The target is a COX assembly mitochondrial protein from Paragonimus, or possibly one domain of it: MSEEGYVPYASYKGGPVNYGNPDDTYISDGERGSLLSKFIQEKLMTDLCRTEWKTWHKCLNQNKDKWFFVHRCRGDFKQINECQNKYIMNPEQMRKFEEEYLKIRSEFRRTGIGRPVLSRETVRAFMAD

The starting design is a 94-residue minibinder: MSEDKERAEKIIDLLFDIAQYIFTFLFLALQREDDDDDDDSDERKEIKEAERLFRAFLDIVDSAAKKLGDDDDFKKYKQKDYQFFYNQIPIFLN

Here is the predicted structure of the unmutated complex.
């Protein structure tokens, strides 16, 4: 029943693959640095710190013709960092991110259907608005 | 002793500002890159090299911070700043 999922077949590897144990709660270091990190960043950028990311990007676009436009927008960039640190530096919030990620991973392992991860196209679409 | 800690904090703040400049230019370059699965384009190669250099810069700053102190508060300060940038690299720079 993996016919409808997000690229559940690794076509470059020649066919269907075992998606892993849906009930496993272990997250390897490689997975933490890739998929989990992308999931958390998606939540931060598109939802929890959305206003800060959009404000900073708007500042860059309004000032991009000026010599020191990155410097002009450093206050807005600092606001992103402060917002994201409210969540990232809170161990209880990090556990909640991991639990939510594990639910999504478990569903993917059962069905082959998964959420898109944050991509360059998603970032461009989010920032163009 | 407290002057050394204040100096180290100022240095880390400056390095964070530098990291922000590098990140911002890479972020903007990513938005201008053609939507293309071909990793061999000249622009894509330049972005990958800039990502490599940014990673090397962050590693150098981490090494310098370790030499500046074993203070747990200093390590926490450095970790949160650099974790932000390490988290951005796979998302924005691929």
């Amino acid at each position: 029943m993996s016919e409808e999922g997000y690229v559940p077949y690794a076509s470059y590897k020649g066919g269907p693959v075992n998606y892993g144990n849906p009930d496993d709660t272990y997250i390897s270091d490689g997975e933490r640095g890739s998929l989990l990190s992308k999931f958390i960043q998606e939540k931060l950028m598109t939802d929890l710190c959305r206003t800060e990311w959009k404000t900073w990007h708007k500042c860059l676009n309004q000032n991009k013709d000026k010599w020191f436009f990155v410097h002009r927008c450093r206050g807005d960039f600092k606001q992103i960092n402060e917002c994201q640190n409210k969540y990232i530096m809170n161990p209880e919030q990090m556990r909640k991110f991991e639990e939510e990620y594990l639910k999504i991973r478990s569903e993917f392992r059962r069905t082959g259907i998964g959420r898109p991860v944050l991509s360059r196209e998603t970032v461009r679409a989010f920032m163009a608005d | 002793m407290s002057e050394d800690k204040e100096r180290a904090e100022k240095i880390i703040d400056l390095l964070f500002d530098i990291a922000q400049y590098i990140f911002t230019f890479l972020f903007l370059a990513l938005q201008r890159e053609d939507d293309d699965d071909d990793d061999d384009s000249d622009e894509r190669k330049e972005i990958k090299e800039a990502e490599r250099l940014f990673r090397a810069f962050l590693d150098i700053v981490d090494s310098a911070a370790k030499k500046l102190g074993d203070d747990d508060d200093f390590k926490k300060y450095k970790q949160k700043d650099y974790q932000f940038f390490y988290n951005q690299i796979p998302i924005f720079l691929n």

All structures and binding outcomes here are computed, and no experiment backs them. The binder's first helix lays its side chains across the target's Trp56, Leu60, Phe69, Val70 and Phe77 and reaches Arg120 and Arg124. Its fourth helix meets the target's Gln41, Met45 and Trp53. Every mutation is in the binder.

In the binder, Phe16 touches the target's Phe77, Phe27 its Trp56, Val123 and Met127, and Phe84 its Trp53, Phe77, Ile80 and Gln84. Would a Phe16Leu/Phe27Tyr/Phe84Gly mutant lose its grip?

Prediction: No, its grip stays about the same, and the starting design is kept. Leu16 and Gly84 make little contact, but Tyr27 packs widely and hydrogen-bonds to the target's His57, perhaps offsetting those losses.

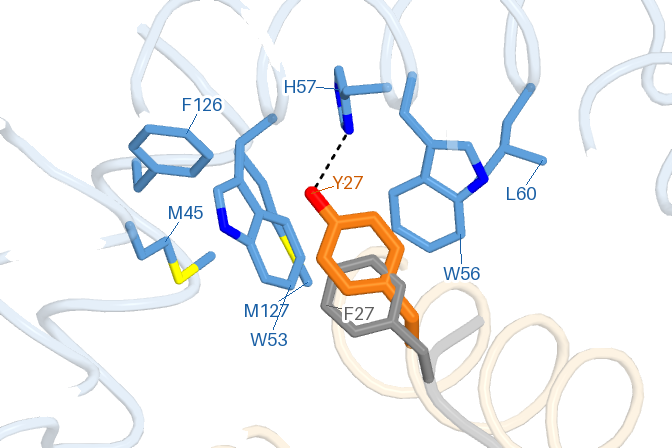
Phe27Tyr near the target's Trp53, Trp56 and His57, with the old side chain gray, the new one orange and target residues blue. Throughout, dashed lines are the polar contacts of just the one model drawn; a bond that most other predictions lack is treated as absent in the text.

Leu30 packs against the target's Arg120, with which Glu33 forms a salt bridge. Is there any binding benefit from Leu30Ile/Glu33Asn?

Prediction: No real benefit or harm, so the start stands. Ile30 keeps the packing, while Asn33 trades the bridge for a backbone hydrogen bond with the target's Arg124. The bridge seems dispensable here.

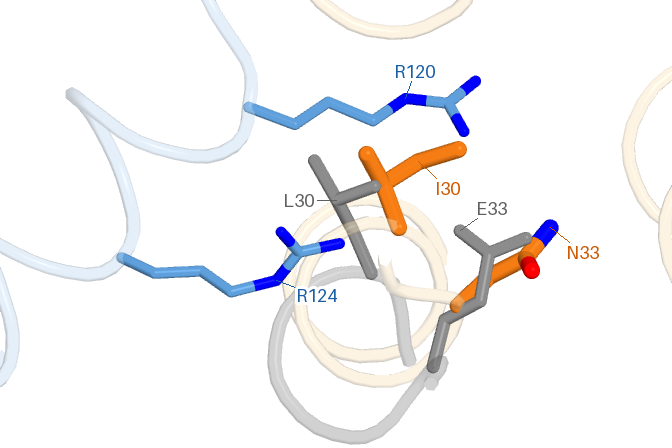
Leu30Ile/Glu33Asn beside the target's Arg120 and Arg124.

Glu33 pairs with the target's Arg120, Asp35 sits in a loop without steady contact, and Phe84 lies against the target's Trp53 and Phe77. Does Glu33Ala/Asp35Pro/Phe84Leu bind more tightly than the starting design?

Prediction: No, about as tightly, and it is set aside. Ala33 makes a backbone hydrogen bond with the target's Arg124, while Pro35 and Leu84 only graze the surface. Neither the bridge nor the ring at 84 appears essential.

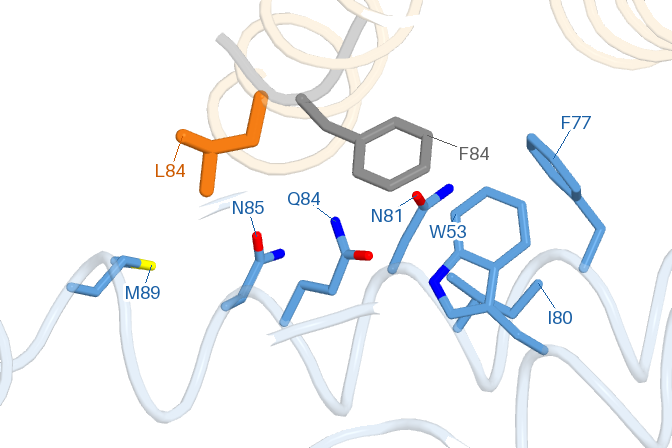
Phe84Leu with the target's Trp53, Phe77 and Asn85.

Tyr21 packs on the target's Val70 and hydrogen-bonds to its His71, while Phe27 covers its Trp56, Val123 and Met127. Does Tyr21Leu/Phe27Ala retain less affinity than the start?

Prediction: Yes, it retains less and is dropped. No reliable pose emerges, so its contacts are unknown. Losing two aromatic rings plausibly removes too much buried surface.

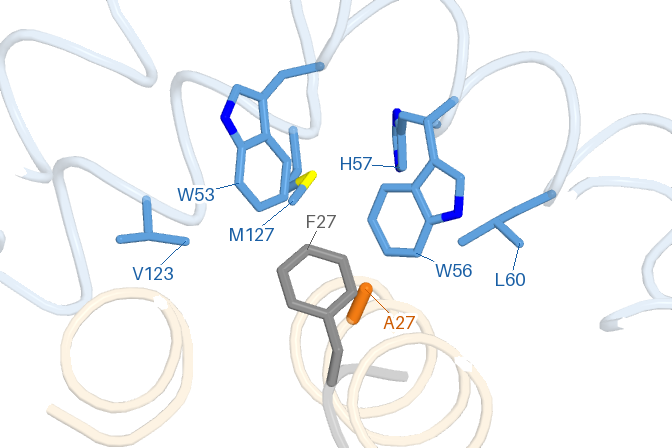
Phe27Ala with the target's Trp56, Val123 and Met127.

Leu28 rests on the target's Leu60 and Phe69, and Asp35 has no steady partner. Does binding survive Leu28Ala/Asp35Glu intact?

Prediction: No, it weakens, and the start stays. The pose is again uncertain. Shortening a leucine on a hydrophobic patch seems a likelier cause than lengthening a loop acid.

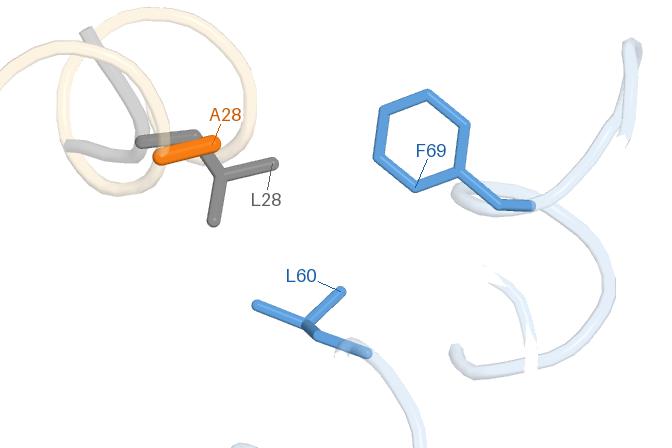
Leu28Ala beside the target's Leu60 and Phe69.

Gln20 lies on the target's Arg74 and Phe77, and Leu30 on its Arg120. If Gln20Leu/Leu30Ile were made, would it lose grip?

Prediction: No, its grip would tighten, and this becomes the best design so far. Leu20 adds the target's Val70, and Ile30 adds packing on its Val123, Arg124 and Met127. A nonpolar side chain probably suits the Val70 and Phe77 surface better than an amide, though neither mutation is tested alone.

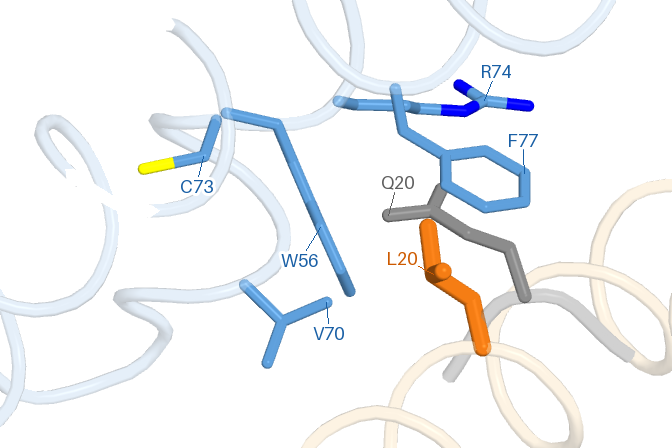
Gln20Leu among the target's Val70, Arg74 and Phe77.

Arg44 sits near a like charge, the target's Arg120, and Phe92 packs on its Met45, Trp53, Leu118 and Val123. Does Arg44Glu/Phe92Ile bring any binding benefit?

Prediction: None. It is a liability and is discarded. Glu44 forms a salt bridge with that arginine, but Ile92 loses the hydrophobic packing. Its branching close to the backbone may fit the pocket poorly, at a cost the bridge cannot repay.

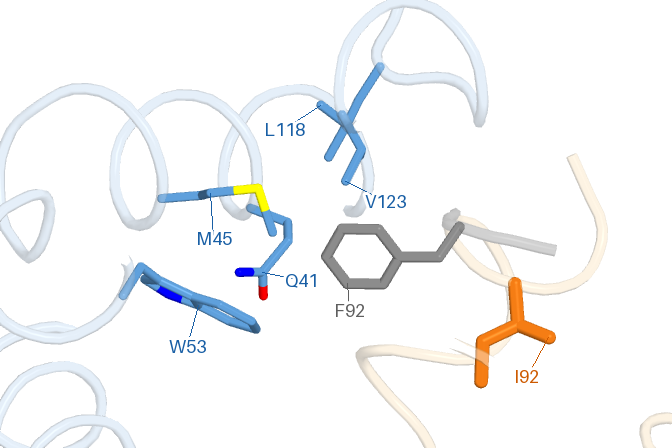
Phe92Ile with the target's Met45, Trp53, Leu118 and Val123.

Phe16 touches the target's Phe77, and Leu28 its Leu60 and Phe69. Does Phe16Leu/Leu28Ala bind more tightly than the best design so far?

Prediction: No, far less tightly, and it is rejected. Neither new residue keeps a steady contact. Since Phe16Leu appeared earlier in a harmless combination, suspicion falls on Leu28Ala.

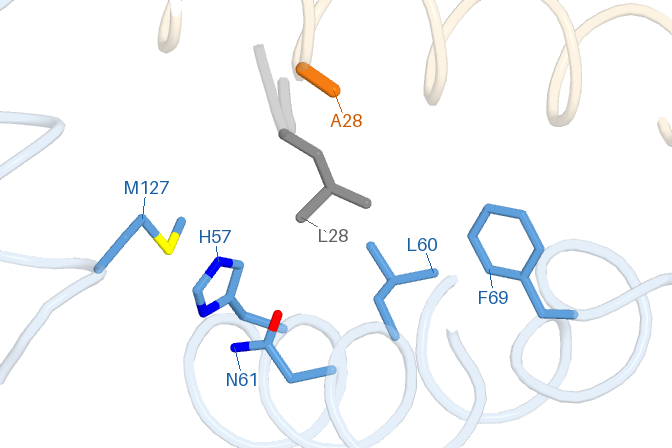
Leu28Ala with the target's His57, Leu60 and Phe69.

Phe27 now contacts the target's Trp53, Trp56, His57, Val123 and Met127, whereas Ile47 and Lys80 only brush the target. Does Phe27Met/Ile47Trp/Lys80Asn retain less affinity?

Prediction: Yes, less, so it is not kept. Trp47 packs on the target's Arg120 and Asn80 stays marginal, but Met27 misses the target's Trp53 and His57. A flexible chain probably fills this aromatic pocket less well than a ring.

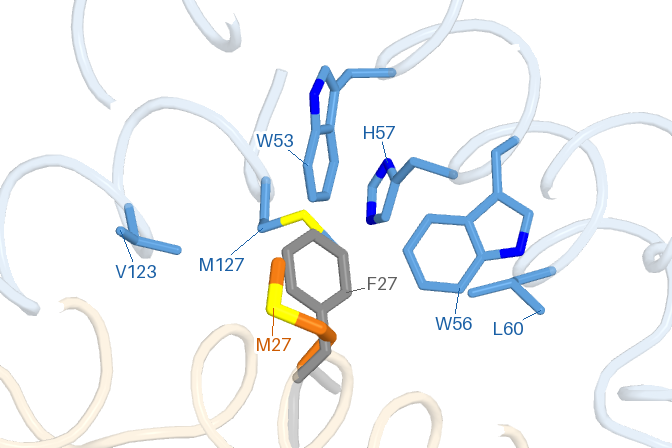
Phe27Met amid the target's Trp53, Trp56 and His57.

Phe16 meets the target's Phe77, and Phe92 occupies the pocket lined by its Met45 and Trp53. Does binding come through Phe16Leu/Phe92Gln intact?

Prediction: No, it weakens, and both mutations are set aside. Neither residue holds a steady contact, and the binder's Ile30 loses much of its packing. Polar glutamine is probably a poor match for so greasy a pocket.

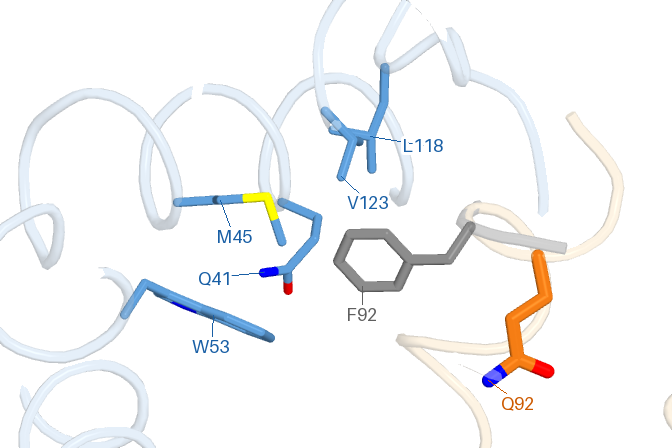
Phe92Gln with the target's Met45, Trp53 and Val123.

Phe16 touches the target's Phe77, Lys80 grazes its Asn81 and Asn85, and the binder's Asp81 hydrogen-bonds to that same Asn81. Would Phe16Leu/Lys80Gln/Asp81Lys loosen the grip?

Prediction: No, the grip would tighten, and all three mutations are carried forward. The new residues hardly contact the target, so their contacts do not explain the gain. The fourth helix does rearrange its packing, with Gln88 meeting the target's Trp53 and Ile91 its Val123.

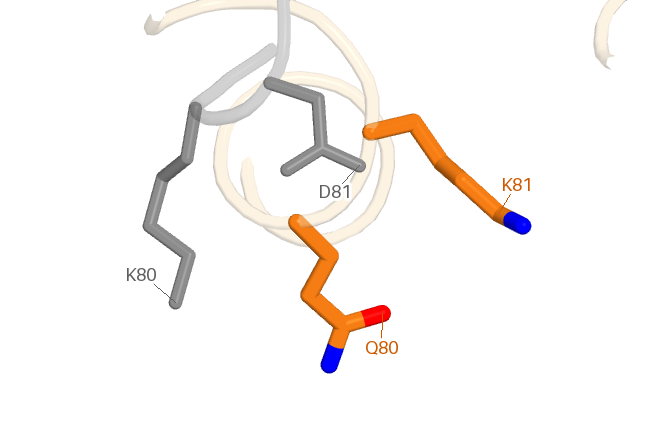
Lys80Gln/Asp81Lys, with the old binder laid onto the new pose and no target residue near enough to draw.

The binder's Phe84 and Phe85 both rest on the target's Phe77, and Phe84 also meets its Asn81. Is any binding benefit gained from Phe84Lys/Phe85Trp?

Prediction: None. The pair does harm and is dropped. Trp85 stays on the target's Phe77, but Lys84 moves to its Asn85. Glycine and leucine at 84 appeared in harmless mutants, so the new charge or the bulkier Trp85 may matter more than the lost ring.

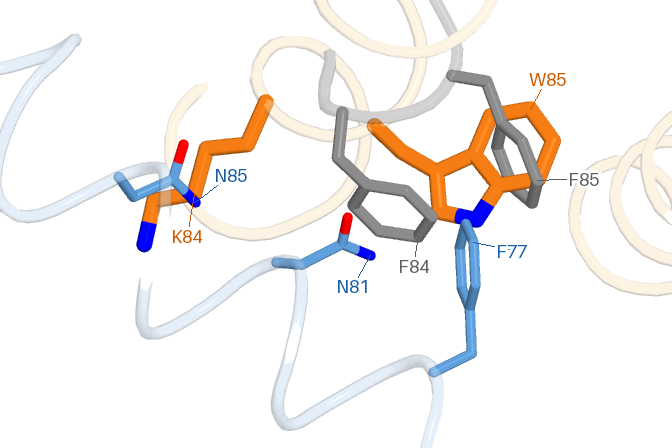
Phe84Lys/Phe85Trp near the target's Phe77, Asn81 and Asn85, with the old binder laid onto the new pose.

Tyr21 packs on the target's Val70, and Phe27 on its Trp53, Trp56, His57 and Met127. Does Tyr21Phe/Phe27His bind more tightly than the best design so far?

Prediction: No, much less tightly, and it is discarded. Phe21 keeps its contact, and His27 hydrogen-bonds to the target's His57, but the binder's Leu28 loses the target's Leu60. A small polar ring may suit the pocket less than phenylalanine or tyrosine, though the lost hydroxyl at 21 could contribute.

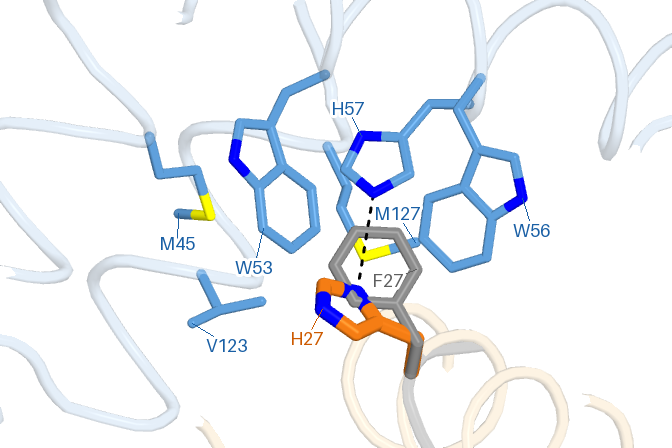
Phe27His with the target's Trp53, Trp56 and His57.

Phe27 sits against the target's Trp53 and Trp56, Glu33 bridges to its Arg120 and Arg124, and Gln88 hydrogen-bonds to its Gln41. Does Phe27Met/Glu33Gln/Gln88His hold less affinity?

Prediction: Yes, it holds less and is left behind. Met27 loses both tryptophans, Gln33 gives up both salt bridges, and His88 packs without the hydrogen bond. Any of these losses could contribute.

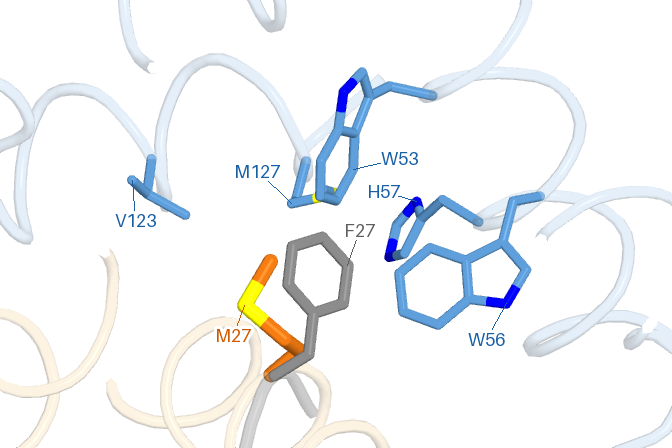
Phe27Met with the target's Trp56, Val123 and Met127.

Phe85 rests on the target's Phe77, while Phe92, in the current pose, only skims its Arg120. Does binding survive Phe85His/Phe92Trp intact?

Prediction: No, it weakens, and the mutant is rejected. The pose shifts, His85 loses steady contact, and Trp92 makes a backbone hydrogen bond with the target's Gln41 without filling the nearby pocket. Histidine may be too polar, or tryptophan too large.

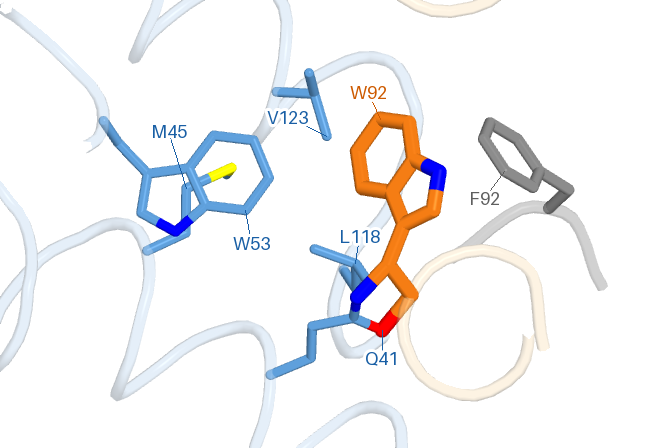
Phe92Trp near the target's Gln41, Met45 and Trp53, with the old binder laid onto the new pose.

Phe27 lies in the target's tryptophan-lined pocket, and Glu33 pairs with its Arg120 and Arg124. If Phe27Met/Glu33Asn were made, would it lose grip?

Prediction: Yes, its grip would loosen, so it is not adopted. Met27 keeps only the target's Trp56 and Met127, and Asn33 has no steady partner. Glu33Asn was tolerated in an earlier mutant, which points toward the missing ring.

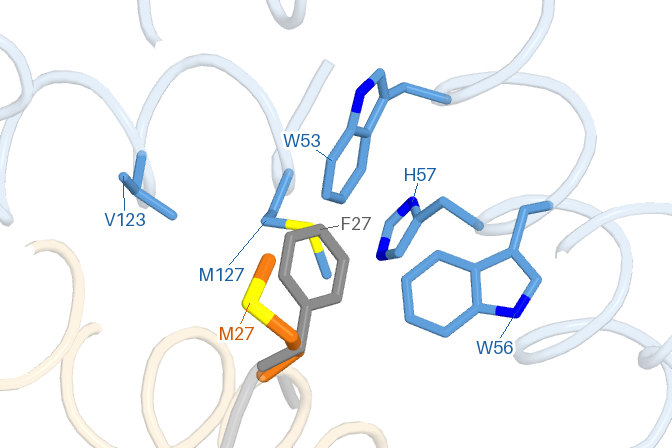
Phe27Met beside the target's Trp53, Trp56 and Met127.

Leu28 covers the target's Leu60 and Phe69, and Phe84 its Phe77 and Asn81. Does Leu28Gly/Phe84Tyr offer any binding benefit?

Prediction: None. It is a severe liability and is dropped. Tyr84 keeps both contacts, whereas Gly28 holds neither. Glycine probably leaves the hydrophobic patch bare and may also destabilize the helix.

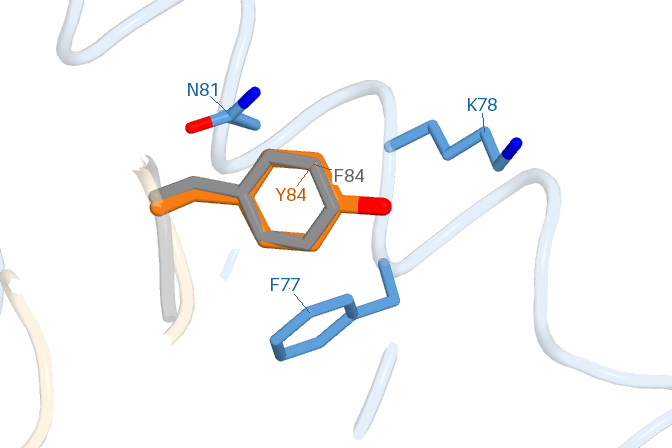
Phe84Tyr beside the target's Phe77, Lys78 and Asn81.

Ile91 packs on the target's Gln41, Leu118 and Val123, and Phe92 just reaches its Arg120. Does Ile91Asn/Phe92Leu bind more tightly than the best design so far?

Prediction: Yes, more tightly, and both mutations are carried forward. Asn91 hydrogen-bonds to the target's Ser37 and lies along its Lys38 and Gln41, while Leu92 settles on its Met45, Trp53 and Leu118. The pair seems to match polar with polar and nonpolar with nonpolar, though the credit cannot be divided.

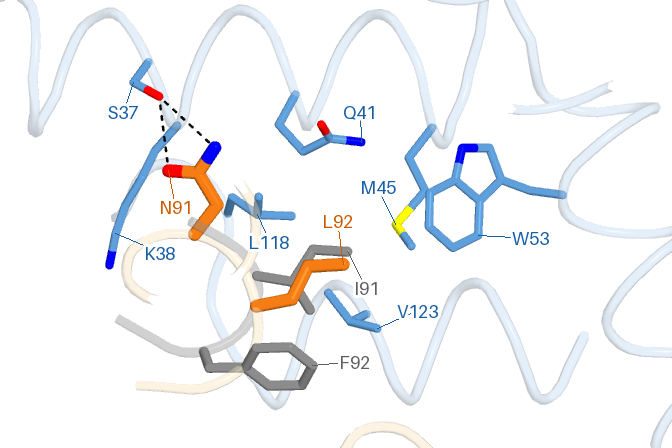
Ile91Asn/Phe92Leu with the target's Ser37, Gln41, Met45 and Trp53.

Leu20 spans the target's Val70, Arg74 and Phe77, and Leu28 rests on its Leu60. Does Leu20Ile/Leu28Asn retain less affinity than the best design so far?

Prediction: Yes, far less, and it is rejected. Ile20 reaches only the target's Phe77, and Asn28 scarcely meets its Leu60. Altered branching at 20 and polarity at 28 probably both spoil the hydrophobic fit.

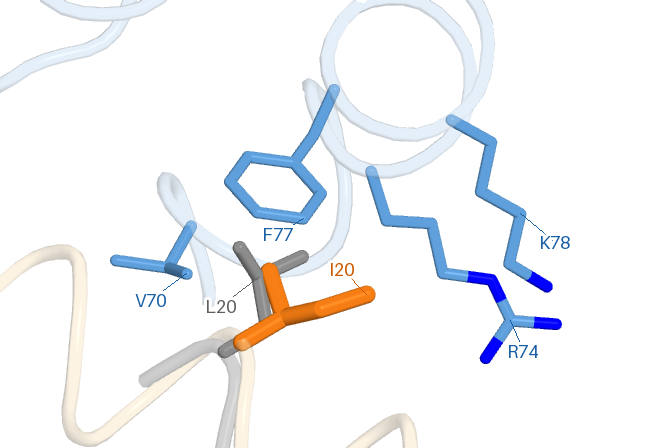
Leu20Ile with the target's Val70, Arg74 and Phe77.

The best design overall carries Phe16Leu/Gln20Leu/Leu30Ile/Lys80Gln/Asp81Lys/Ile91Asn/Phe92Leu and is predicted, with a confidently modelled interface, to bind far better than the start: MSEDKERAEKIIDLLLDIALYIFTFLFLAIQREDDDDDDDSDERKEIKEAERLFRAFLDIVDSAAKKLGDDDDFKKYKQQKYQFFYNQIPNLLN

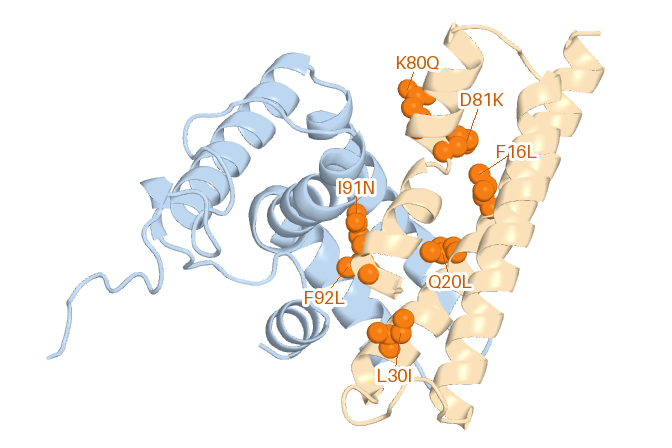
The final complex, with the target pale blue, the binder pale orange and side chains that differ from the start as orange spheres.

Although these mutations all come in groups, the predictions consistently favor a hydrophobic first helix. That means a large aromatic ring at binder position 27 against the target's Trp53 and Trp56, leucine at 28 on its Leu60, and leucine at 20 across its Val70, Arg74 and Phe77, accompanied by isoleucine at 30. In the fourth helix they favor keeping Phe85 on the target's Phe77, and pairing a polar Asn91 by its Ser37 with Leu92 in its Met45 and Trp53 pocket.

Rings at binder positions 16 and 84 look dispensable, and salt bridges to the target's Arg120 seem secondary to packing. The predictions argue against alanine, methionine or histidine at 27, small or polar residues at 28, and isoleucine, glutamine or tryptophan at 92.